# Mutating a minibinder against a LysR substrate-binding domain

The target was a LysR substrate-binding domain-containing protein from Betaproteobacteria.

Target sequence: MRGCDVEPLGAMRYRCVASPQFRARWFVKGMTRAVVRQAPAVVFARKDRLQSDFLLKHFGVPEDGFPRHYVPASDPYMQAIVLGLGWGMLPELQMRDMRERGMVVDLAPTRPVDVALYWHAWKVQSPRMERLSRTLVTQARQLLKGGRA

Starting binder: SELERLVEMFKEIGVDKPPLATLLRAILKKNPGKSKEEIYALAAAFLKAVEADDDEAIAQFKGGLSVGKPR

Backbone model:
Amino acid sequence: MRGCDVEPLGAMRYRCVASPQFRARWFVKGMTRAVVRQAPAVVFARKDRLQSDFLLKHFGVPEDGFPRHYVPASDPYMQAIVLGLGWGMLPELQMRDMRERGMVVDLAPTRPVDVALYWHAWKVQSPRMERLSRTLVTQARQLLKGGRA
Amino acid sequence: SELERLVEMFKEIGVDKPPLATLLRAILKKNPGKSKEEIYALAAAFLKAVEADDDEAIAQFKGGLSVGKPR
């Protein structure tokens, strides 16, 4: 082993979500090509392609074909969706509690997006750092799609 | 809580990766007793790296998780 070992963790499942009010305003009859070209998305960063890849794959909408708000910080990103500034992508592990509390709804229950996660274990000689990496990898694999060996 | 403190410490050093925070919270929810012990071990390792000015260990926390998309 050299500079870094790559440990696959499995996939984090994301769901298209919005506040109930945003859905009622924009998606009464579901997501359609015409509507997604008008309903603003909340996007984490300019290089984040999660929403654009989803819209291209399922609706043929090009990367510059939908309105969006860039919110490049984790808590504000989530809050922008909850407050109804737009629809977005949230991890299912996070969304379950939020949906139970009535904060968001799933816009496309049959269209999850699975994103592969990896852990890069640097060449660290500390036993504590080795235990930390192994603990994270083991626990993440139990939670993520396809992470179980 | 100790989890929220740990997440804030990661944010202070520029590690704001939504999947990492999501994973840590899910680990605690699944196994609260075992996850508490593991969170202590994580916090202890981070504090020791900061106290020792161990740039490689700090960079491990910054660069450890990579995502296909998104973050």
């Amino acid at each position: 082993m050299r500079g870094c070992d790559v440990e696959p963790l499995g996939a984090m499942r994301y769901r298209c979500v919005a506040s109930p009010q945003f859905r009622a305003r924009w998606f009464v009859k579901g997501m359609t090509r015409a509507v997604v070209r008008q309903a603003p998305a909340v996007v984490f960063a300019r290089k984040d392609r999660l929403q654009s890849d989803f819209l291209l794959k399922h609706f043929g909408v090009p990367e510059d074909g939908f309105p969006r708000h860039y919110v490049p910080a984790s808590d504000p990103y989530m809050q922008a969706i909850v407050l109804g500034l737009g629809w977005g992508m949230l991890p299912e592990l996070q969304m379950r509690d939020m949906r139970e509390r009535g904060m968001v709804v799933d816009l496309a229950p049959t269209r999850p997006v699975d994103v592969a996660l990896y852990w890069h274990a640097w060449k660290v000689q500390s036993p504590r750092m080795e235990r930390l990496s192994r603990t994270l990898v083991t626990q993440a694999r139990q939670l993520l799609k396809g992470g179980r060996a | 809580s100790e989890l929220e403190r740990l997440v804030e410490m990661f944010k202070e050093i520029g590690v704001d990766k939504p999947p990492l925070a999501t994973l840590l919270r899910a680990i605690l929810k699944k196994n609260p007793g075992k996850s508490k012990e593991e969170i202590y071990a994580l916090a202890a390792a981070f504090l020791k790296a900061v106290e020792a000015d161990d740039d490689e260990a700090i960079a491990q926390f910054k660069g450890g998780l990579s995502v296909g998309k998104p973050r």

All structures and binding outcomes here are computational predictions, not measurements.

## Trial 1: I39P

Ile39, in the binder's third helix, had no consistent contact with the target. With proline there, predicted affinity was far higher than for the starting binder, and this variant became the reference.

Pro39 rested against the target's Arg131 and Thr135, and the pose shifted. Binder Leu6 and Met9 reached target Trp122, with Met9 also meeting Cys4, while binder Asp16 and Pro18 lost their contacts with target Ser74. The compact ring may have let the two helices settle together, so the gain probably reflected the whole new pose.

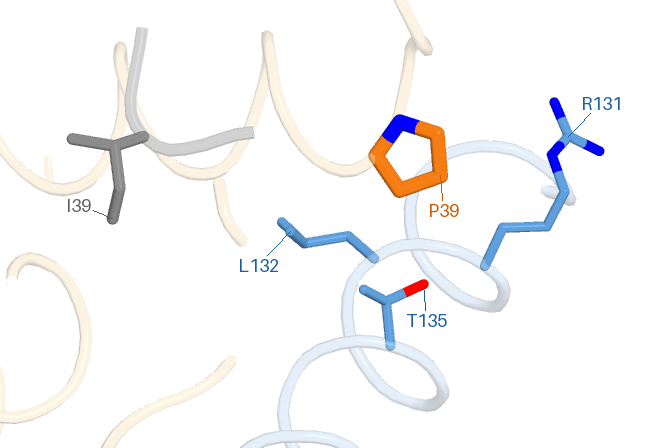
I39P beside target Arg131, Leu132 and Thr135, with the old binder overlaid on the new pose, the old side chain gray, the new one orange and target residues blue. Each close-up shows one of several predicted models, with close polar atoms joined by dashes; the description keeps to bonds found in a majority of the models.

## Trial 2: L65Y

Leu65, on the binder's strand, lay against target Leu117. Tyrosine in its place was predicted to impair binding, so leucine stayed.

Tyr65 leaned on target Trp119 instead, and binder Pro19 picked up Leu117. A larger ring with a polar hydroxyl may have fitted this hydrophobic patch less well than leucine.

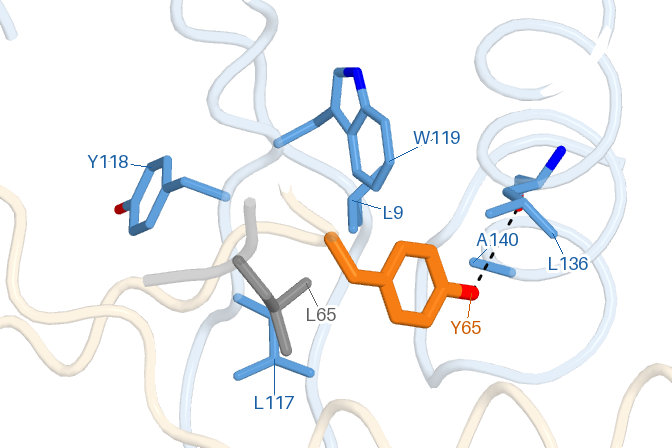
L65Y among target residues including Leu117, Tyr118 and Trp119.

## Trial 3: G14E

The binder's loop residue Gly14 had no lasting target contact. The glutamate variant ranked about level with the reference and was not kept.

Glu14 only grazed target Lys47. The charges were complementary, but such a loose encounter probably offered little.

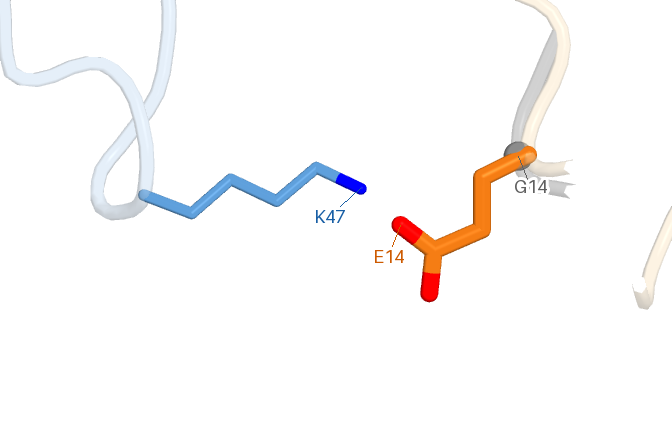
G14E near target Lys47.

## Trial 4: I27Y

In the binder's second helix, Ile27 sat against target Leu136 and Gln139. Predicted affinity was lower with tyrosine, and the mutation was dropped.

Tyr27 kept Gln139 but traded Leu136 for Thr135. Binder Asn31 and Tyr40 both lost their hydrogen bonds to Gln139, and Tyr40 also left Thr135. The bulky ring seems to have displaced its neighbors while giving up a good hydrophobic partner.

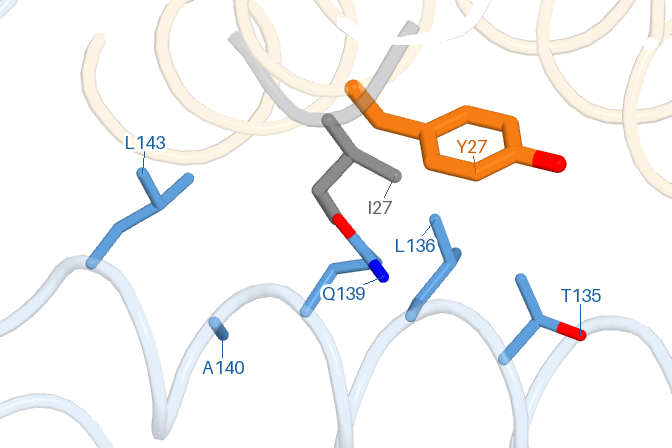
I27Y with target Thr135, Leu136, Gln139, Ala140 and Leu143.

## Trial 5: N31S

Asn31, in a binder loop, hydrogen-bonded to target Gln139. Shortening it to serine left predicted affinity essentially unchanged, and the reference stood.

Ser31 made only glancing contact with Gln139. This hydrogen bond therefore looked dispensable, and its loss alone was unlikely to explain the I27Y result.

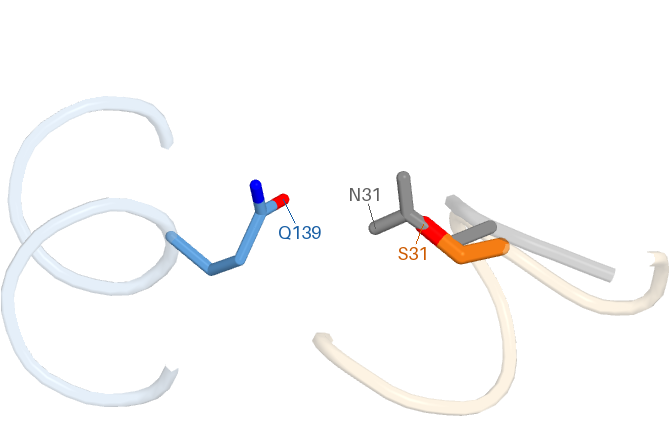
N31S next to target Gln139.

## Trial 6: F10W

Phe10, in the binder's first helix, brushed target Cys4 and His120. Tryptophan was predicted to neither improve nor impair binding and was not adopted.

The larger ring reached target Trp122. Binder Leu6 and Met9 already touched that residue in the reference, so further coverage may have been redundant.

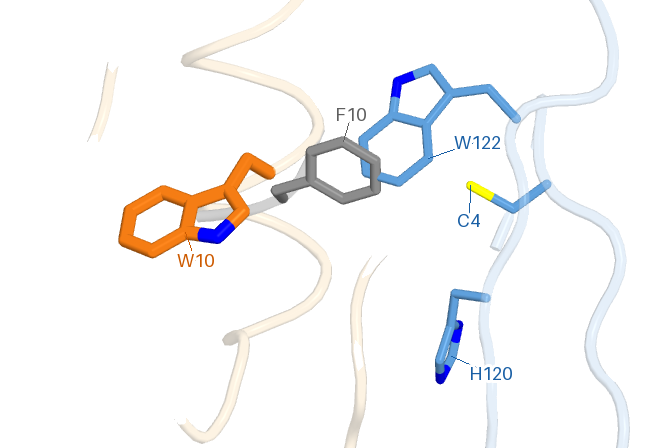
F10W with target Cys4, His120 and Trp122.

## Trial 7: P19T

Pro19, in the binder's second helix, contacted target Met12. The threonine variant ranked higher and became the reference, now carrying both I39P and P19T.

Thr19 lay against target Leu117, and binder Leu65 gained target Trp119. Threonine restores a backbone NH and offers a small branched side chain, which may have seated this helix better. The contacts did not fully explain the gain, since Pro19 had also reached Leu117 in variants that ranked no higher.

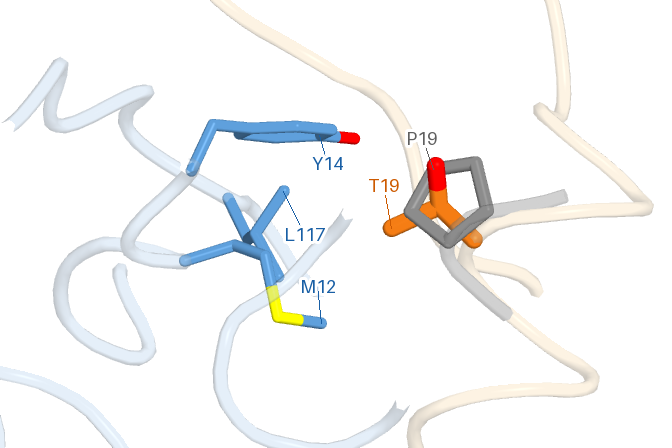
P19T with target Met12, Tyr14 and Leu117.

## Trial 8: K62Y

Lys62, in the loop before the binder's strand, hydrogen-bonded through its backbone to target Trp122 and Gln125, and also rested on Trp122. With tyrosine, predicted affinity was about the same, so lysine remained.

Tyr62 preserved the backbone bond to Trp122 and spread over Trp122, Gln125 and Met129, but the hydrogen bond to Gln125 was gone. The extra surface contact may simply have offset that loss.

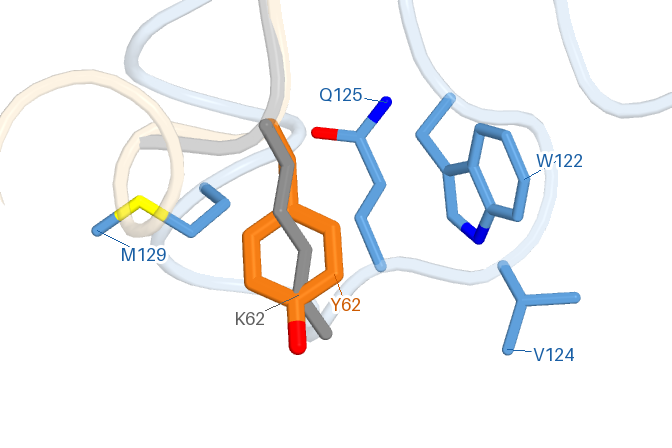
K62Y with target Trp122, Val124, Gln125 and Met129.

## Trial 9: P39Y

In the reference, binder Pro39 sat against target Thr135. Replacing it with tyrosine was predicted to impair binding severely, and proline was retained.

Tyr39 touched more of the target helix: Leu132, Thr135 and Leu136. However, binder Ile27 lost Leu136, Tyr40 lost its hydrogen bond to Gln139, and Met9 lost Cys4. Since isoleucine had also ranked far below proline, this position probably needed a compact residue, or proline's particular backbone shape, to let the surrounding contacts form.

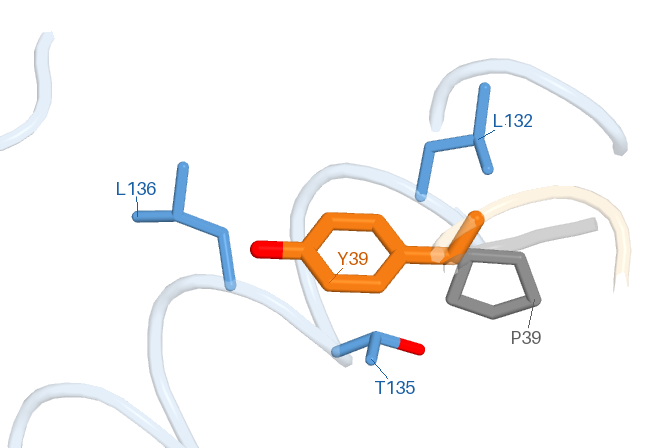
P39Y beside target Leu132, Thr135 and Leu136, with the old binder overlaid on the new pose.

## Trial 10: Y40F

Tyr40, in the binder's third helix, lay across target Thr135 and Gln139 and hydrogen-bonded to the latter. The phenylalanine variant ranked about the same and was not carried forward.

Phe40 maintained contact with both residues without the hydrogen bond, suggesting that the hydroxyl contributed little.

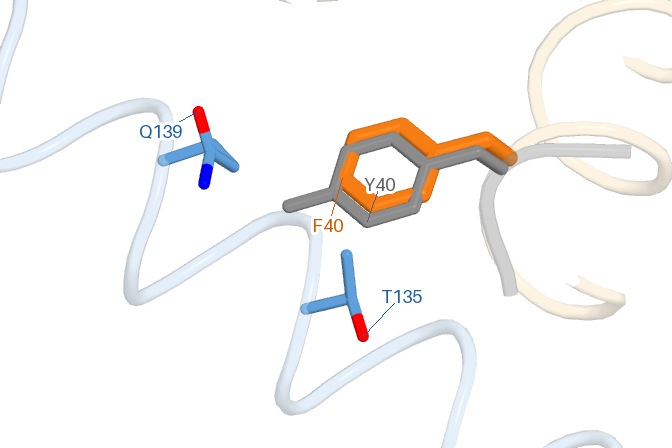
Y40F against target Thr135 and Gln139.

## Trial 11: F46I

Further along that binder helix, Phe46 contacted target Trp119 and Leu136. Predicted affinity was far lower with isoleucine, so the reference was unchanged.

Ile46 lost both partners and only skimmed Leu132. Although some contacts appeared elsewhere, binder Ile27 lost Leu136, Leu65 lost Leu117, and Met9 lost Cys4. The phenyl ring probably bridged the target's strand and helix, a gap the shorter, branched side chain could not fill despite being hydrophobic.

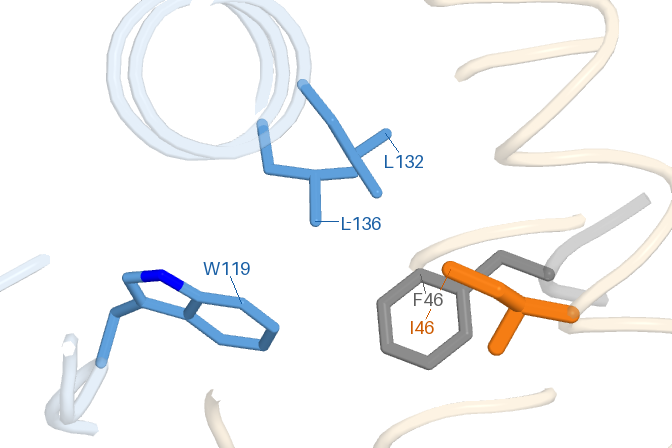
F46I with target Trp119, Leu132 and Leu136.

## Trial 12: A43V

Ala43, also in the binder's third helix, lightly touched target Leu132 and Leu136. Valine made no real difference to predicted affinity and was set aside.

Val43 still only grazed Leu132. Binder Phe61 gained target Met129 while Leu65 lost Trp119, so the added bulk apparently reshuffled contacts without tightening the fit.

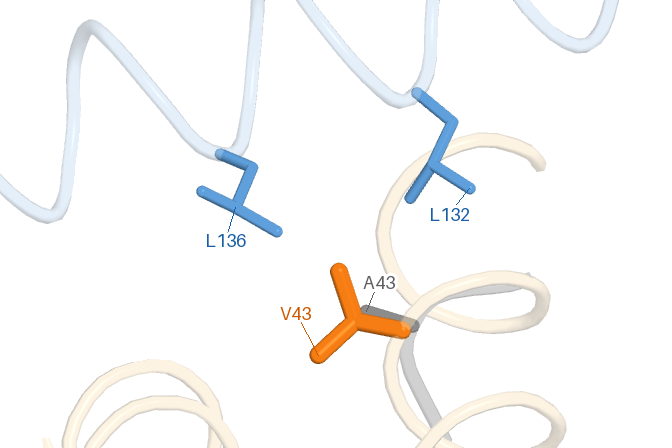
A43V near target Leu132 and Leu136.

## Trial 13: R71N

The binder's C-terminal Arg71 had faint contacts with target Gly10, Ala11 and Lys145. Asparagine there ranked roughly level with the reference, which stayed in place.

Asn71 had no consistent target partner, and binder Met9 lost target Cys4. Neither loss seemed to matter much.

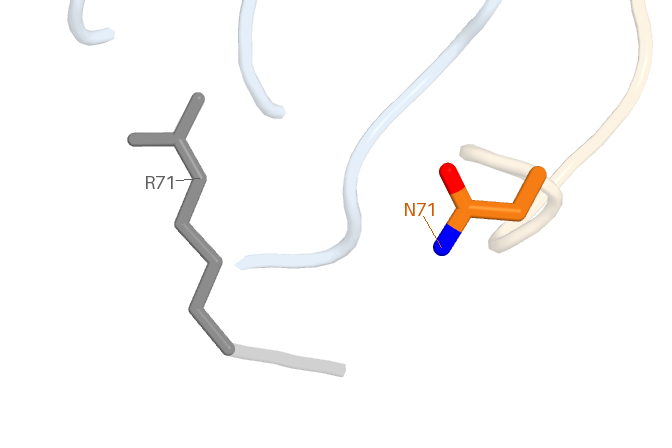
R71N with the old binder overlaid on the new pose and no target residue close enough to draw.

## Trial 14: R71Q

The same loosely engaged binder Arg71 was next changed to glutamine. Predicted affinity was essentially unaltered, and arginine was kept.

Gln71 formed no stable target contact. Together, the two mutations suggested that the terminal side chain and its positive charge added little.

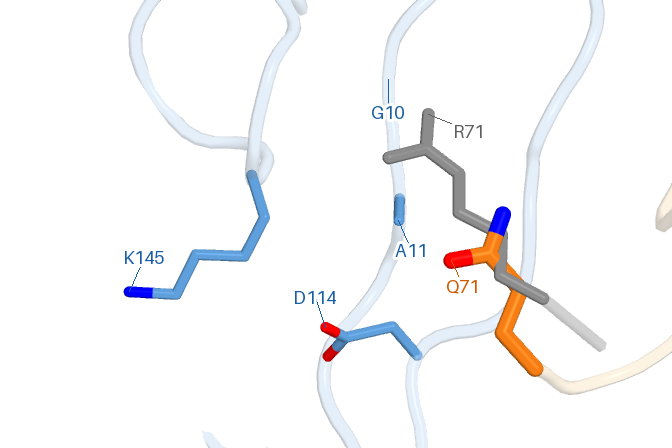
R71Q with target Gly10, Ala11, Asp114 and Lys145.

## Trial 15: Q60S

Gln60, in the binder's fourth helix, just reached target Met129 in the reference. Serine was predicted to leave binding about the same and was not taken up.

Ser60 was similarly marginal. Gln60 had hydrogen-bonded to the backbone of target His120 and Trp122 in the starting pose, but those bonds were already absent from the reference, so there was probably little to lose.

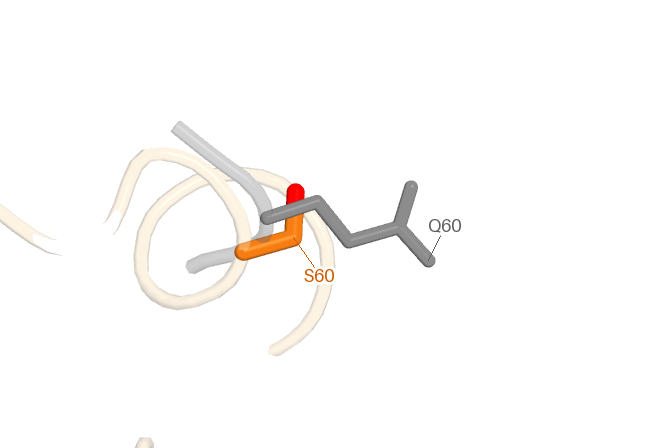
Q60S with no target residue close enough to draw.

## Trial 16: L42M

Leu42, in the binder's third helix, nestled against target Arg128, Met129 and Leu132. The methionine variant ranked neither higher nor lower, and leucine stayed.

Met42 kept the same partners, as might be expected from a flexible hydrophobic side chain of similar size.

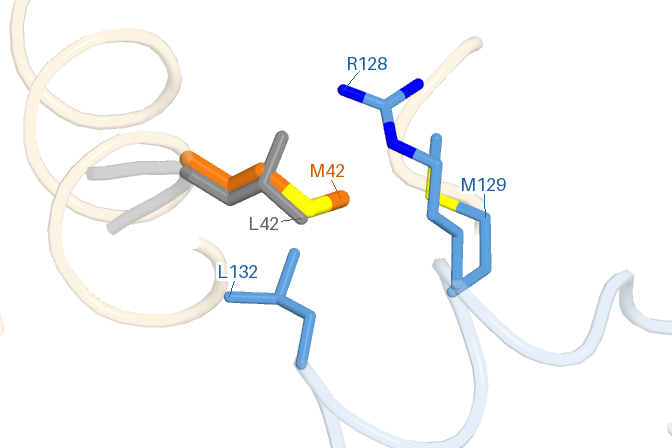
L42M against target Arg128, Met129 and Leu132.

## Trial 17: Y40E

Binder Tyr40, which covered target Thr135 and Gln139 and hydrogen-bonded to Gln139, was changed to glutamate. This was predicted to impair binding, and the mutation was discarded.

Glu40 lost Gln139 and made only slight contact with Thr135. Because phenylalanine had been tolerated, the likely cause was the missing aromatic surface, perhaps compounded by the new charge.

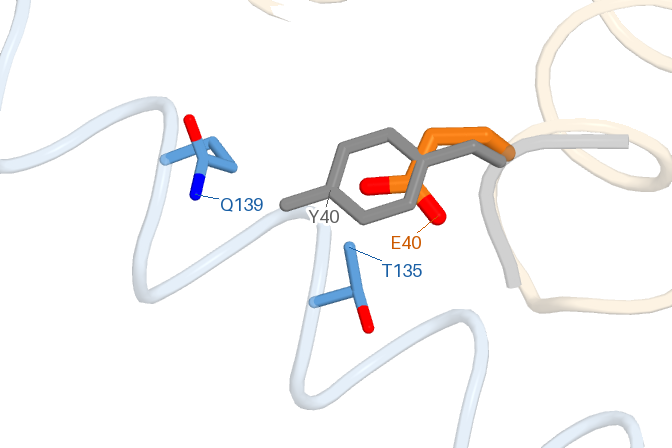
Y40E near target Thr135 and Gln139.

## The final design

The best design combined I39P and P19T. It ranked far higher than the starting binder, and its interface was predicted with confidence.

Final binder: SELERLVEMFKEIGVDKPTLATLLRAILKKNPGKSKEEPYALAAAFLKAVEADDDEAIAQFKGGLSVGKPR

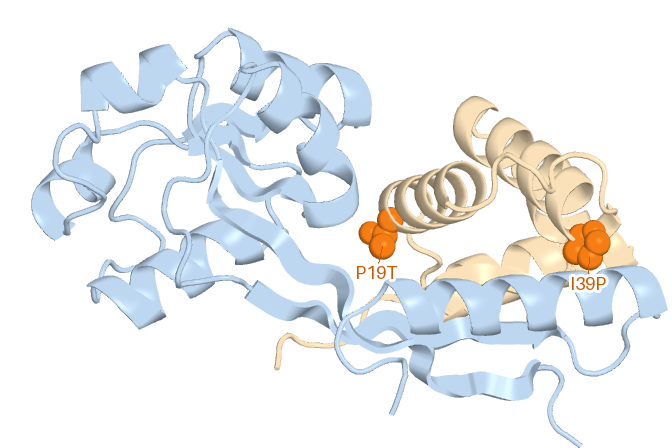
The whole final complex, with the target pale blue, the binder pale orange and the side chains changed by I39P and P19T as orange spheres.

## What this target wanted from a binder

The predictions favored close, largely hydrophobic contact with the target's helix from Arg128 to Leu143 and its strand around Leu117 and Trp119. On the binder, that meant a compact proline at 39, phenylalanine at 46 spanning target Trp119 and Leu136, and an aromatic ring at 40, with or without a hydroxyl. Aliphatic residues suited positions 27 and 65, leucine or methionine served at 42, and threonine outranked proline at 19.

In the final model, binder Gly64, Ser66 and Gly68 also paired through their backbones with target His120, Tyr118 and Ala116. Binder Glu38 formed salt bridges with target Arg128 and Arg131, as did Lys29 with Asp97. The importance of these interactions was not tested directly.

The predictions argued against tyrosine at binder positions 27, 39 and 65, isoleucine at 39 or 46, and glutamate at 40. The mutations tried at 10, 14, 31, 43, 60, 62 and 71 made little difference. Overall, a side chain that let its neighbors keep their contacts tended to rank higher than one that simply touched more of the target.